# A nanobody against a Trichococcus MaoC-like domain-containing protein

Target, a MaoC-like domain-containing protein from Trichococcus: MTSEANSLLFSRAELQAYKTISRDANPIHDTGLVFGILIMAKVEAILSAHWDYQAITKYEYKFLKPLFVGERARVKFLRDGEFEVWREKECIGRGVCVGK

Starting nanobody, numbered sequentially along the chain: QVQLQESGGGLVQAGGSLRLSCAASGRIDDDFLMGWYRQAPGKEREFVATIYDETTTYYADSVKGRFTISRDNAKNTVYLQMNSLKPEDTAVYYCAAWDLAGIYSLRGHTPKPYWGQGTQVTVSS

The two are predicted to dock like this:
């Protein structure tokens, strides 16, 4: 029921924490561009919970558009483990996540 | 390959305004992330403002409310309108661009920036 369970929203604090751990010094992330690995991790958790996976056997994610801090995106569940990620009316990513 | 050329810098009194321009040699479109950075003598280069597409903008806290970034894709140009200038804004200002078209890798690779040559802004007290 809740749309929050299917959504992504990142803060600058989250990006800064990841920058510290990864030691990624690329200036592009000063802009608020969210690291792809953070997006993929949050999407994986959402998909796992929605499809009640105990273990993921395949996970592929194609990044189509960037996501910035403060922007909300939502996961759209398709058939056969396929999914899309949408920011309002724009698809920003898609892929497949299969589990058992 | 994109080449960037800044202009519009100069000397201005505190409280004044300047508009910087960054002209690109290749077409920049909505998939380009454009930004302004600055570097004062003896300091690290610091983020000022960024624009992705026509409406997605971010600003450093120190300039928010005073500076406005914009882009005109027809003119292949990005602007930085700087108002209420302070001596602390004195720096060389650099335009930056990243081509974000296509697929970002899970490996965390992001494109390396194209940088302009810089334009000096000096704000006198």
């Amino acid at each position: 029921m809740t749309s929050e369970a299917n959504s992504l929203l990142f803060s600058r604090a989250e990006l800064q924490a990841y920058k510290t751990i990864s030691r990624d010094a690329n200036p592009i992330h000063d802009t608020g561009l969210v690291f792809g690995i953070l997006i993929m991790a949050k999407v994986e958790a959402i998909l796992s919970a929605h499809w009640d996976y105990q273990a993921i056997t395949k996970y592929e994610y194609k990044f189509l558009k960037p996501l910035f801090v403060g922007e909300r995106a939502r996961v759209k569940f398709l058939r056969d483990g396929e999914f899309e990620v949408w920011r309002e009316k724009e698809c920003i990513g898609r892929g497949v996540c299969v589990g058992k | 390959q994109v080449q960037l050329q800044e202009s519009g810098g100069g000397l201005v009194q505190a409280g004044g305004s300047l508009r910087l321009s960054c002209a690109a040699s290749g077409r920049i479109d909505d998939d380009f992330l454009m930004g302004w950075y600055r570097q004062a003598p003896g300091k690290e280069r610091e983020f000022v403002a960024t624009i992705y597409d026509e409406t997605t903008t971010y600003y450093a806290d120190s300039v928010k409310g005073r500076f406005t970034i914009s882009r005109d894709n027809a003119k292949n140009t990005v602007y930085l309108q700087m108002n209420s200038l302070k001596p602390e804004d004195t720096a060389v200002y650099y335009c930056a661009a990243w081509d974000l078209a296509g697929i970002y890798s899970l490996r965390g690779h992001t494109p390396k920036p194209y940088w302009g040559q810089g334009t000096q802004v000096t704000v006198s007290s």

All structures and binding effects here are computed predictions, and nothing has been measured.

## The CDR3 loop

Q: Binder Gly108 has no steady contact with the target. What does Gly108Tyr do?

A: Predicted binding is about the same, so the starting design remains the incumbent, the best so far and the basis of the next candidate. The tyrosine finds no steady partner either.

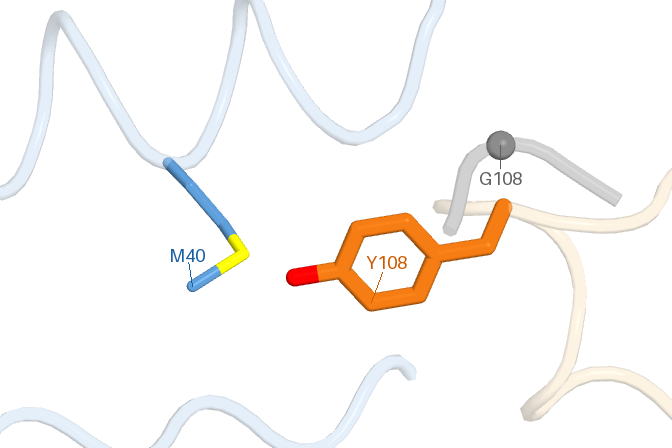
Gly108Tyr near target Met40, with the old residue gray, the new one orange and the target's residues blue. In every panel, a dashed line is a polar contact in that particular model; the text follows the consensus of the predictions, so the two can differ.

Q: Binder Trp98 rests against target Pro27 and Ile28. How does Trp98Tyr fare?

A: This candidate is expected to be a stronger binder and becomes the incumbent. Tyr98 keeps both contacts and adds a hydrogen bond to the Ile28 backbone, while binder Tyr58 gains contact with target Gly32. The smaller ring may fit this spot more comfortably.

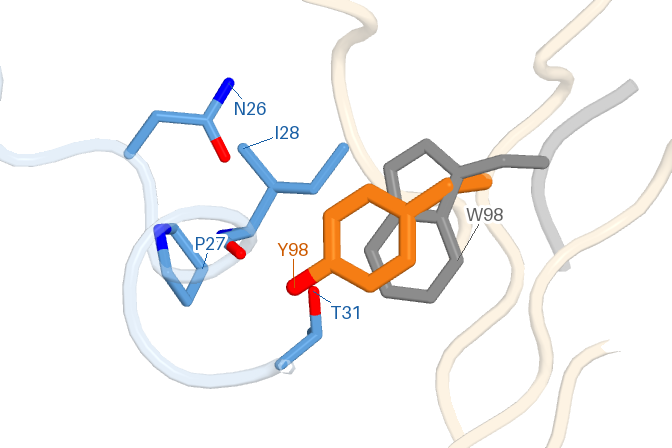
Trp98Tyr with target Asn26, Pro27, Ile28 and Thr31.

Q: With Tyr98 in place, binder Gly108 still lacks a steady partner. What does Gly108Tyr do here?

A: Expected binding is essentially unchanged, and the incumbent stays. Tyr108 meets target Ile37 and binder Arg107 meets target Met40, apparently to little benefit.

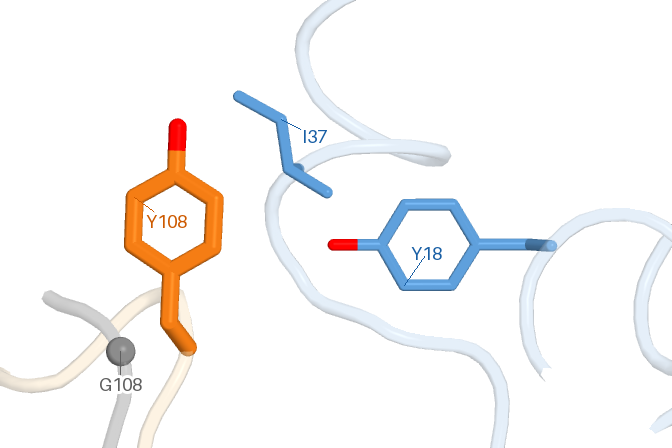
Gly108Tyr with target Tyr18 and Ile37.

Q: Binder Tyr98 touches target Pro27 and Ile28 and hydrogen-bonds to the Ile28 backbone. What follows from Tyr98Phe?

A: The result is expected to be a comparable binder, so Tyr98 is kept. Phenylalanine preserves the packing but loses the hydrogen bond. Elsewhere, binder Thr50 bonds to the backbone of target Thr31, and binder Lys64 approaches the similarly charged target Arg12. The earlier gain probably owes more to ring size than to the hydroxyl.

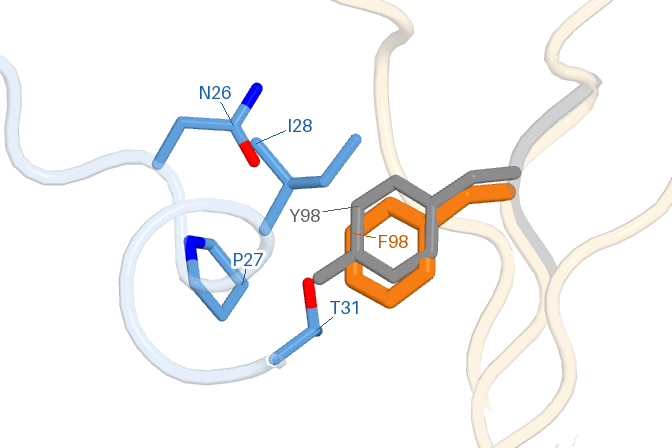
Tyr98Phe with target Asn26, Pro27, Ile28 and Thr31.

Q: Binder Lys112 only grazes target Asn26. What is the effect of Lys112Leu?

A: A weaker binder is expected, and the mutation is dropped. Leucine grazes Asn26 too, while binder Tyr58 loses contact with target Gly32. The local contacts do not explain the decline.

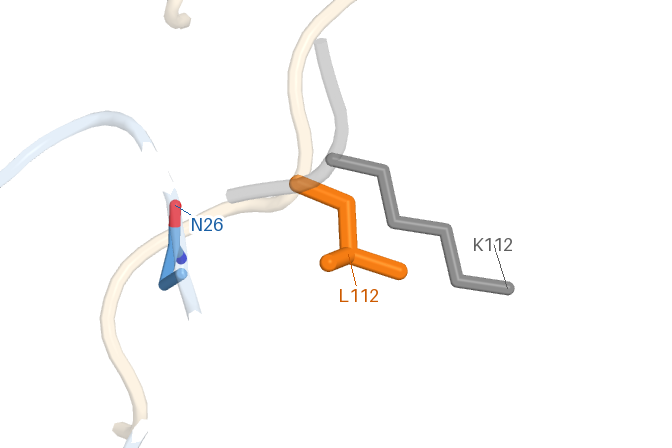
Lys112Leu with target Asn26.

Q: Binder Tyr104 lies against target Phe63 and Pro66. How does Tyr104His compare?

A: The prediction is about level with the incumbent, which stays. Histidine holds no steady target contact, suggesting that the tyrosine's packing contributes little.

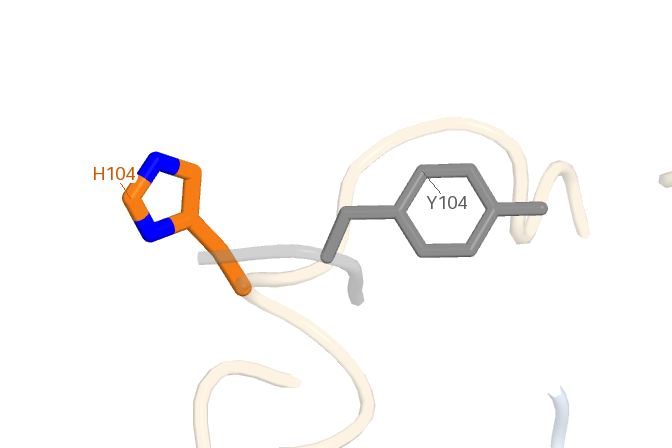
Tyr104His, with the old binder laid onto the new pose and no target residue near enough to draw.

Q: Binder Pro113 sits against target Pro27. What happens with Pro113Arg?

A: This candidate is expected to be a far weaker binder and is discarded. It cannot be placed reliably on the target, so its contacts are unknown. Proline may both shape the end of CDR3 and supply a compact nonpolar contact, roles that a flexible, charged arginine would fill poorly.

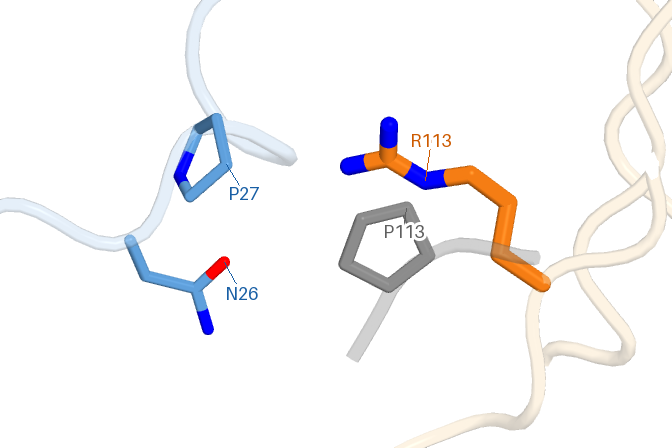
Pro113Arg with target Asn26 and Pro27.

## Positions 56 in CDR2 and 108 in CDR3

Q: Binder Thr56 touches target Phe68. What does Thr56Arg do?

A: The mutation is expected to give a stronger binder, making Trp98Tyr + Thr56Arg the incumbent. Arg56 keeps the Phe68 contact, forms salt bridges with target Glu71 and Glu90, and hydrogen-bonds to the backbone of target Pro66. It also lies against target Arg87, another positive charge. Reaching the glutamates with a long, basic side chain probably outweighs that repulsion.

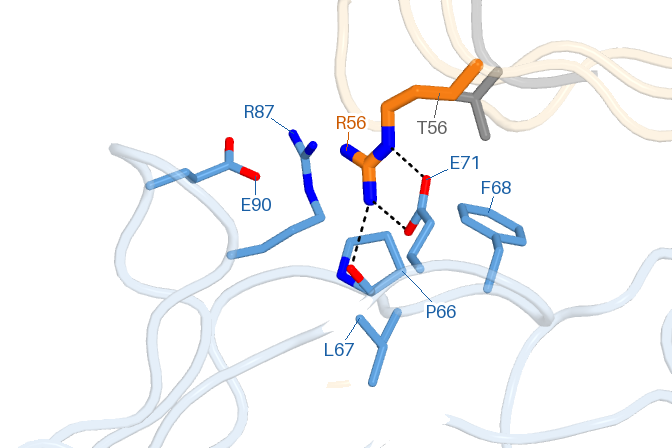
Thr56Arg with target Pro66, Leu67, Phe68, Glu71, Arg87 and Glu90.

Q: In this incumbent, binder Gly108 again makes no steady contact. How does Gly108Tyr fare alongside Arg56?

A: Predicted binding hardly moves, and glycine stays. Tyr108 reaches target Ile37, but in none of the three backgrounds does the ring appear to help.

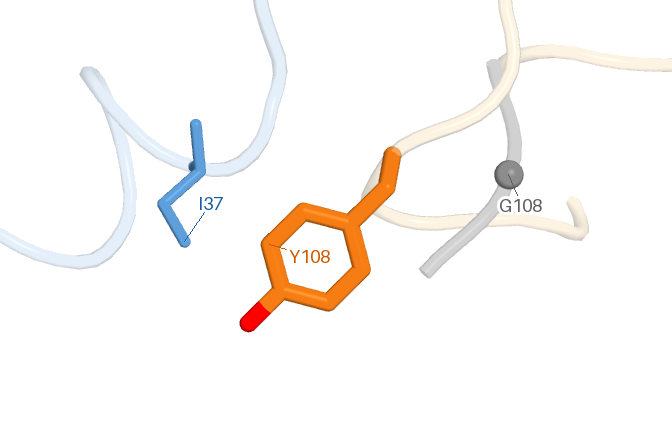
Gly108Tyr with target Ile37, the old binder laid onto the new pose.

Q: Binder Arg56 pairs with target Glu71 and Glu90, bonds to the Pro66 backbone, and touches Phe68 and Arg87. What comes of Arg56Tyr?

A: The candidate is expected to be a weaker binder, so Arg56 is retained. Tyrosine touches Phe68 and hydrogen-bonds to the backbone of target Thr31, but the salt bridges are gone. Binder Tyr58 also loses target Gly32 and Val69, and the backbone of binder Tyr59 loses its bond to target Arg12. Since threonine, arginine and tyrosine all touch Phe68, arginine's advantage probably lies in its charge and reach.

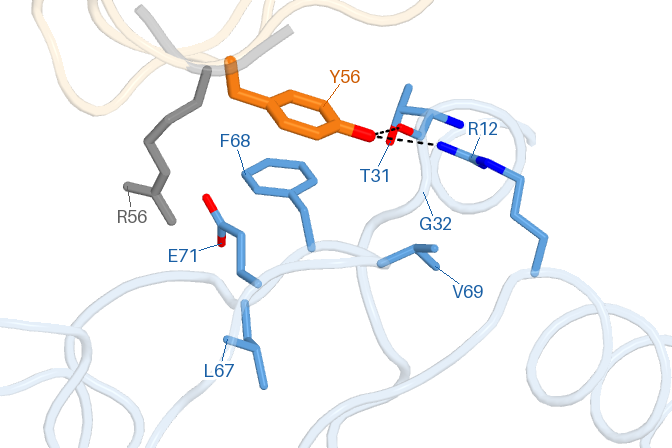
Arg56Tyr with target Arg12, Thr31, Gly32, Leu67, Phe68, Val69 and Glu71.

## The CDR1 loop

Q: Binder Leu33 contacts target Ile28, Thr31 and Phe68. How does Leu33His compare?

A: A far weaker binder is expected, and Leu33 stays. Histidine touches the same residues, but binder Tyr58 loses target Gly32 and Val69, and binder Tyr59 loses its backbone bond to target Arg12. A polar ring probably suits this largely nonpolar patch poorly, as it would shed water without gaining good hydrogen bonds.

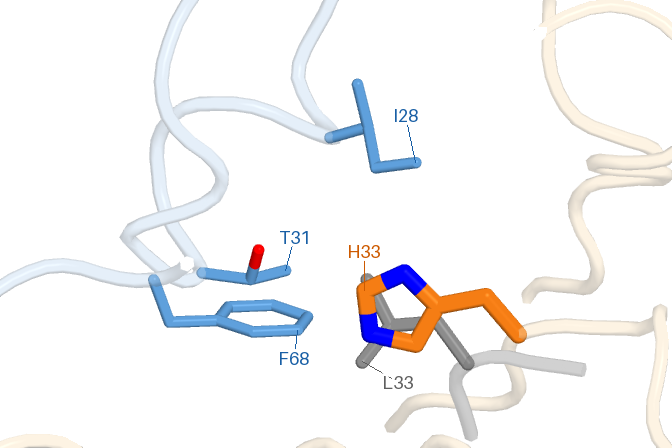
Leu33His with target Ile28, Thr31 and Phe68.

## CDR3 near target Phe63 and Asn26

Q: Binder Ile103 just brushes target Phe63. What is the effect of Ile103Leu?

A: Expected binding is much the same, and the incumbent stands. Leucine has no steady contact, so this position seems peripheral. Binder Tyr59 loses its backbone bond to target Arg12 here too, which suggests that this loss alone does not explain the earlier declines.

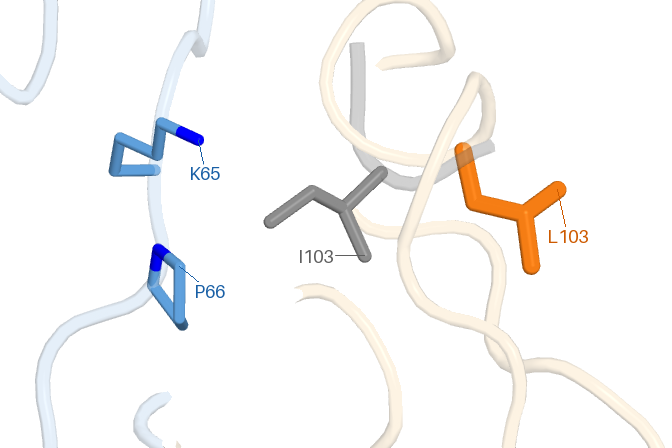
Ile103Leu with target Lys65 and Pro66.

Q: Binder Pro111 touches target Ile28, and its backbone hydrogen-bonds to target Asn26. What does Pro111Ile do?

A: This is expected to be an equivalent binder, and proline is kept. Isoleucine preserves both interactions, probably because one uses the backbone and the other suits either nonpolar side chain.

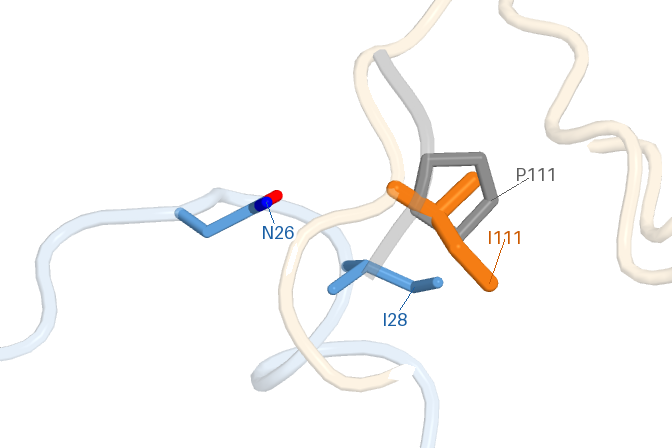
Pro111Ile with target Asn26 and Ile28.

Q: Binder Tyr104 now rests on target Phe63 and Leu64 and bonds to the Leu64 backbone. What follows from Tyr104Ser?

A: No real change in binding is predicted, so Tyr104 remains. Serine only skims Phe63, implying that the ring and its hydrogen bond are dispensable.

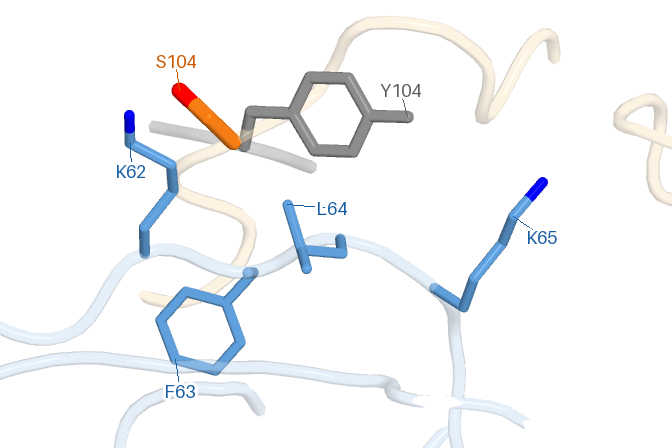
Tyr104Ser with target Lys62, Phe63, Leu64 and Lys65.

Q: Tyr104Gly removes the binder side chain that meets target Phe63 and Leu64. How does it fare?

A: A similar binder is expected, and the incumbent holds. Glycine makes no steady contact, while binder Ile103 and Arg107 settle against Phe63. Neighbouring residues may be able to cover for the missing ring.

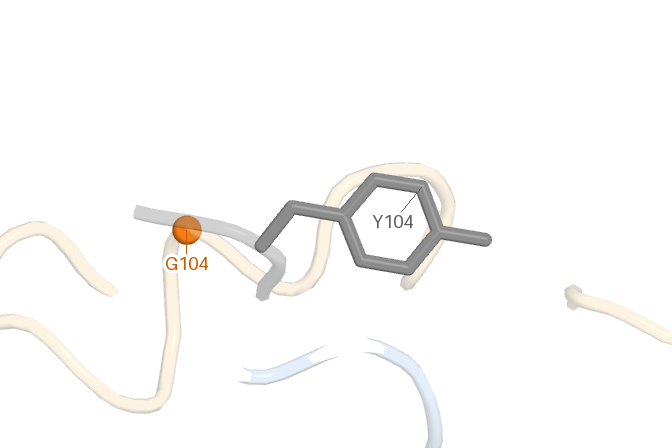
Tyr104Gly, with the old binder laid onto the new pose and no target residue near enough to draw.

Q: Binder Leu106 leans on target Phe63. What happens with Leu106Pro?

A: Modelled binding stays about level, and the mutation is not adopted. Proline has no steady target contact, so the leucine's packing seems to add little.

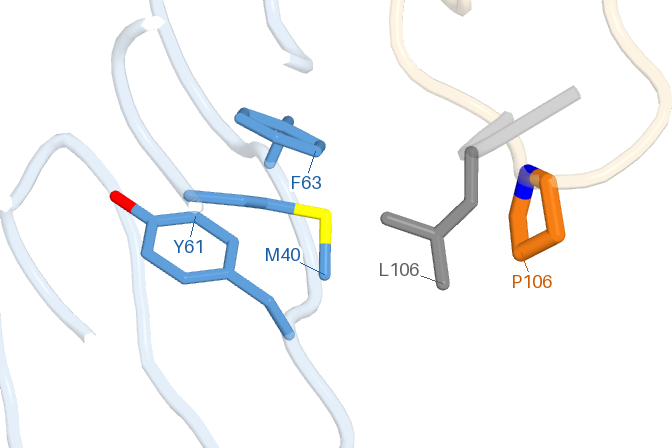
Leu106Pro with target Met40, Tyr61 and Phe63.

## The whole interface

The best design overall is Trp98Tyr + Thr56Arg. It is expected to be a far stronger binder than the starting nanobody, although its interface is predicted with only moderate confidence.

Its sequence: QVQLQESGGGLVQAGGSLRLSCAASGRIDDDFLMGWYRQAPGKEREFVATIYDETRTYYADSVKGRFTISRDNAKNTVYLQMNSLKPEDTAVYYCAAYDLAGIYSLRGHTPKPYWGQGTQVTVSS

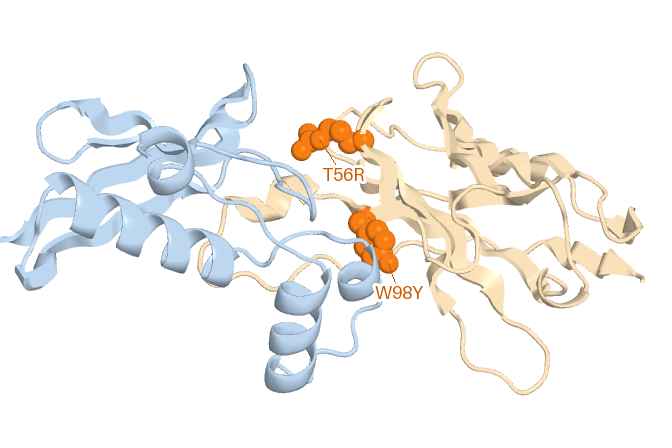
The final complex, with the target pale blue, the binder pale orange and the side chains from Trp98Tyr + Thr56Arg as orange spheres.

## What this target wants from a binder

The predictions favor arginine at binder position 56, within reach of target Glu71 and Glu90, and a single aromatic ring, tyrosine or phenylalanine, at position 98 against target Ile28. They also favor keeping nonpolar binder Leu33 against target Ile28, Thr31 and Phe68, and binder Pro113 against target Pro27.

Other modelled contacts are untested by mutation. These include packing by binder Tyr37, Phe47, Tyr52 and Tyr58, and salt bridges from binder Asp31 and Asp61 to target Lys65 and Arg12, respectively.

Binder positions 103, 104, 106, 108 and 111 tolerate the mutations tried, and extra packing on target Phe63 or Ile37 brings no predicted gain. The predictions argue against tyrosine in place of binder Arg56 and leucine in place of Lys112, and most strongly against histidine at position 33 and arginine at position 113.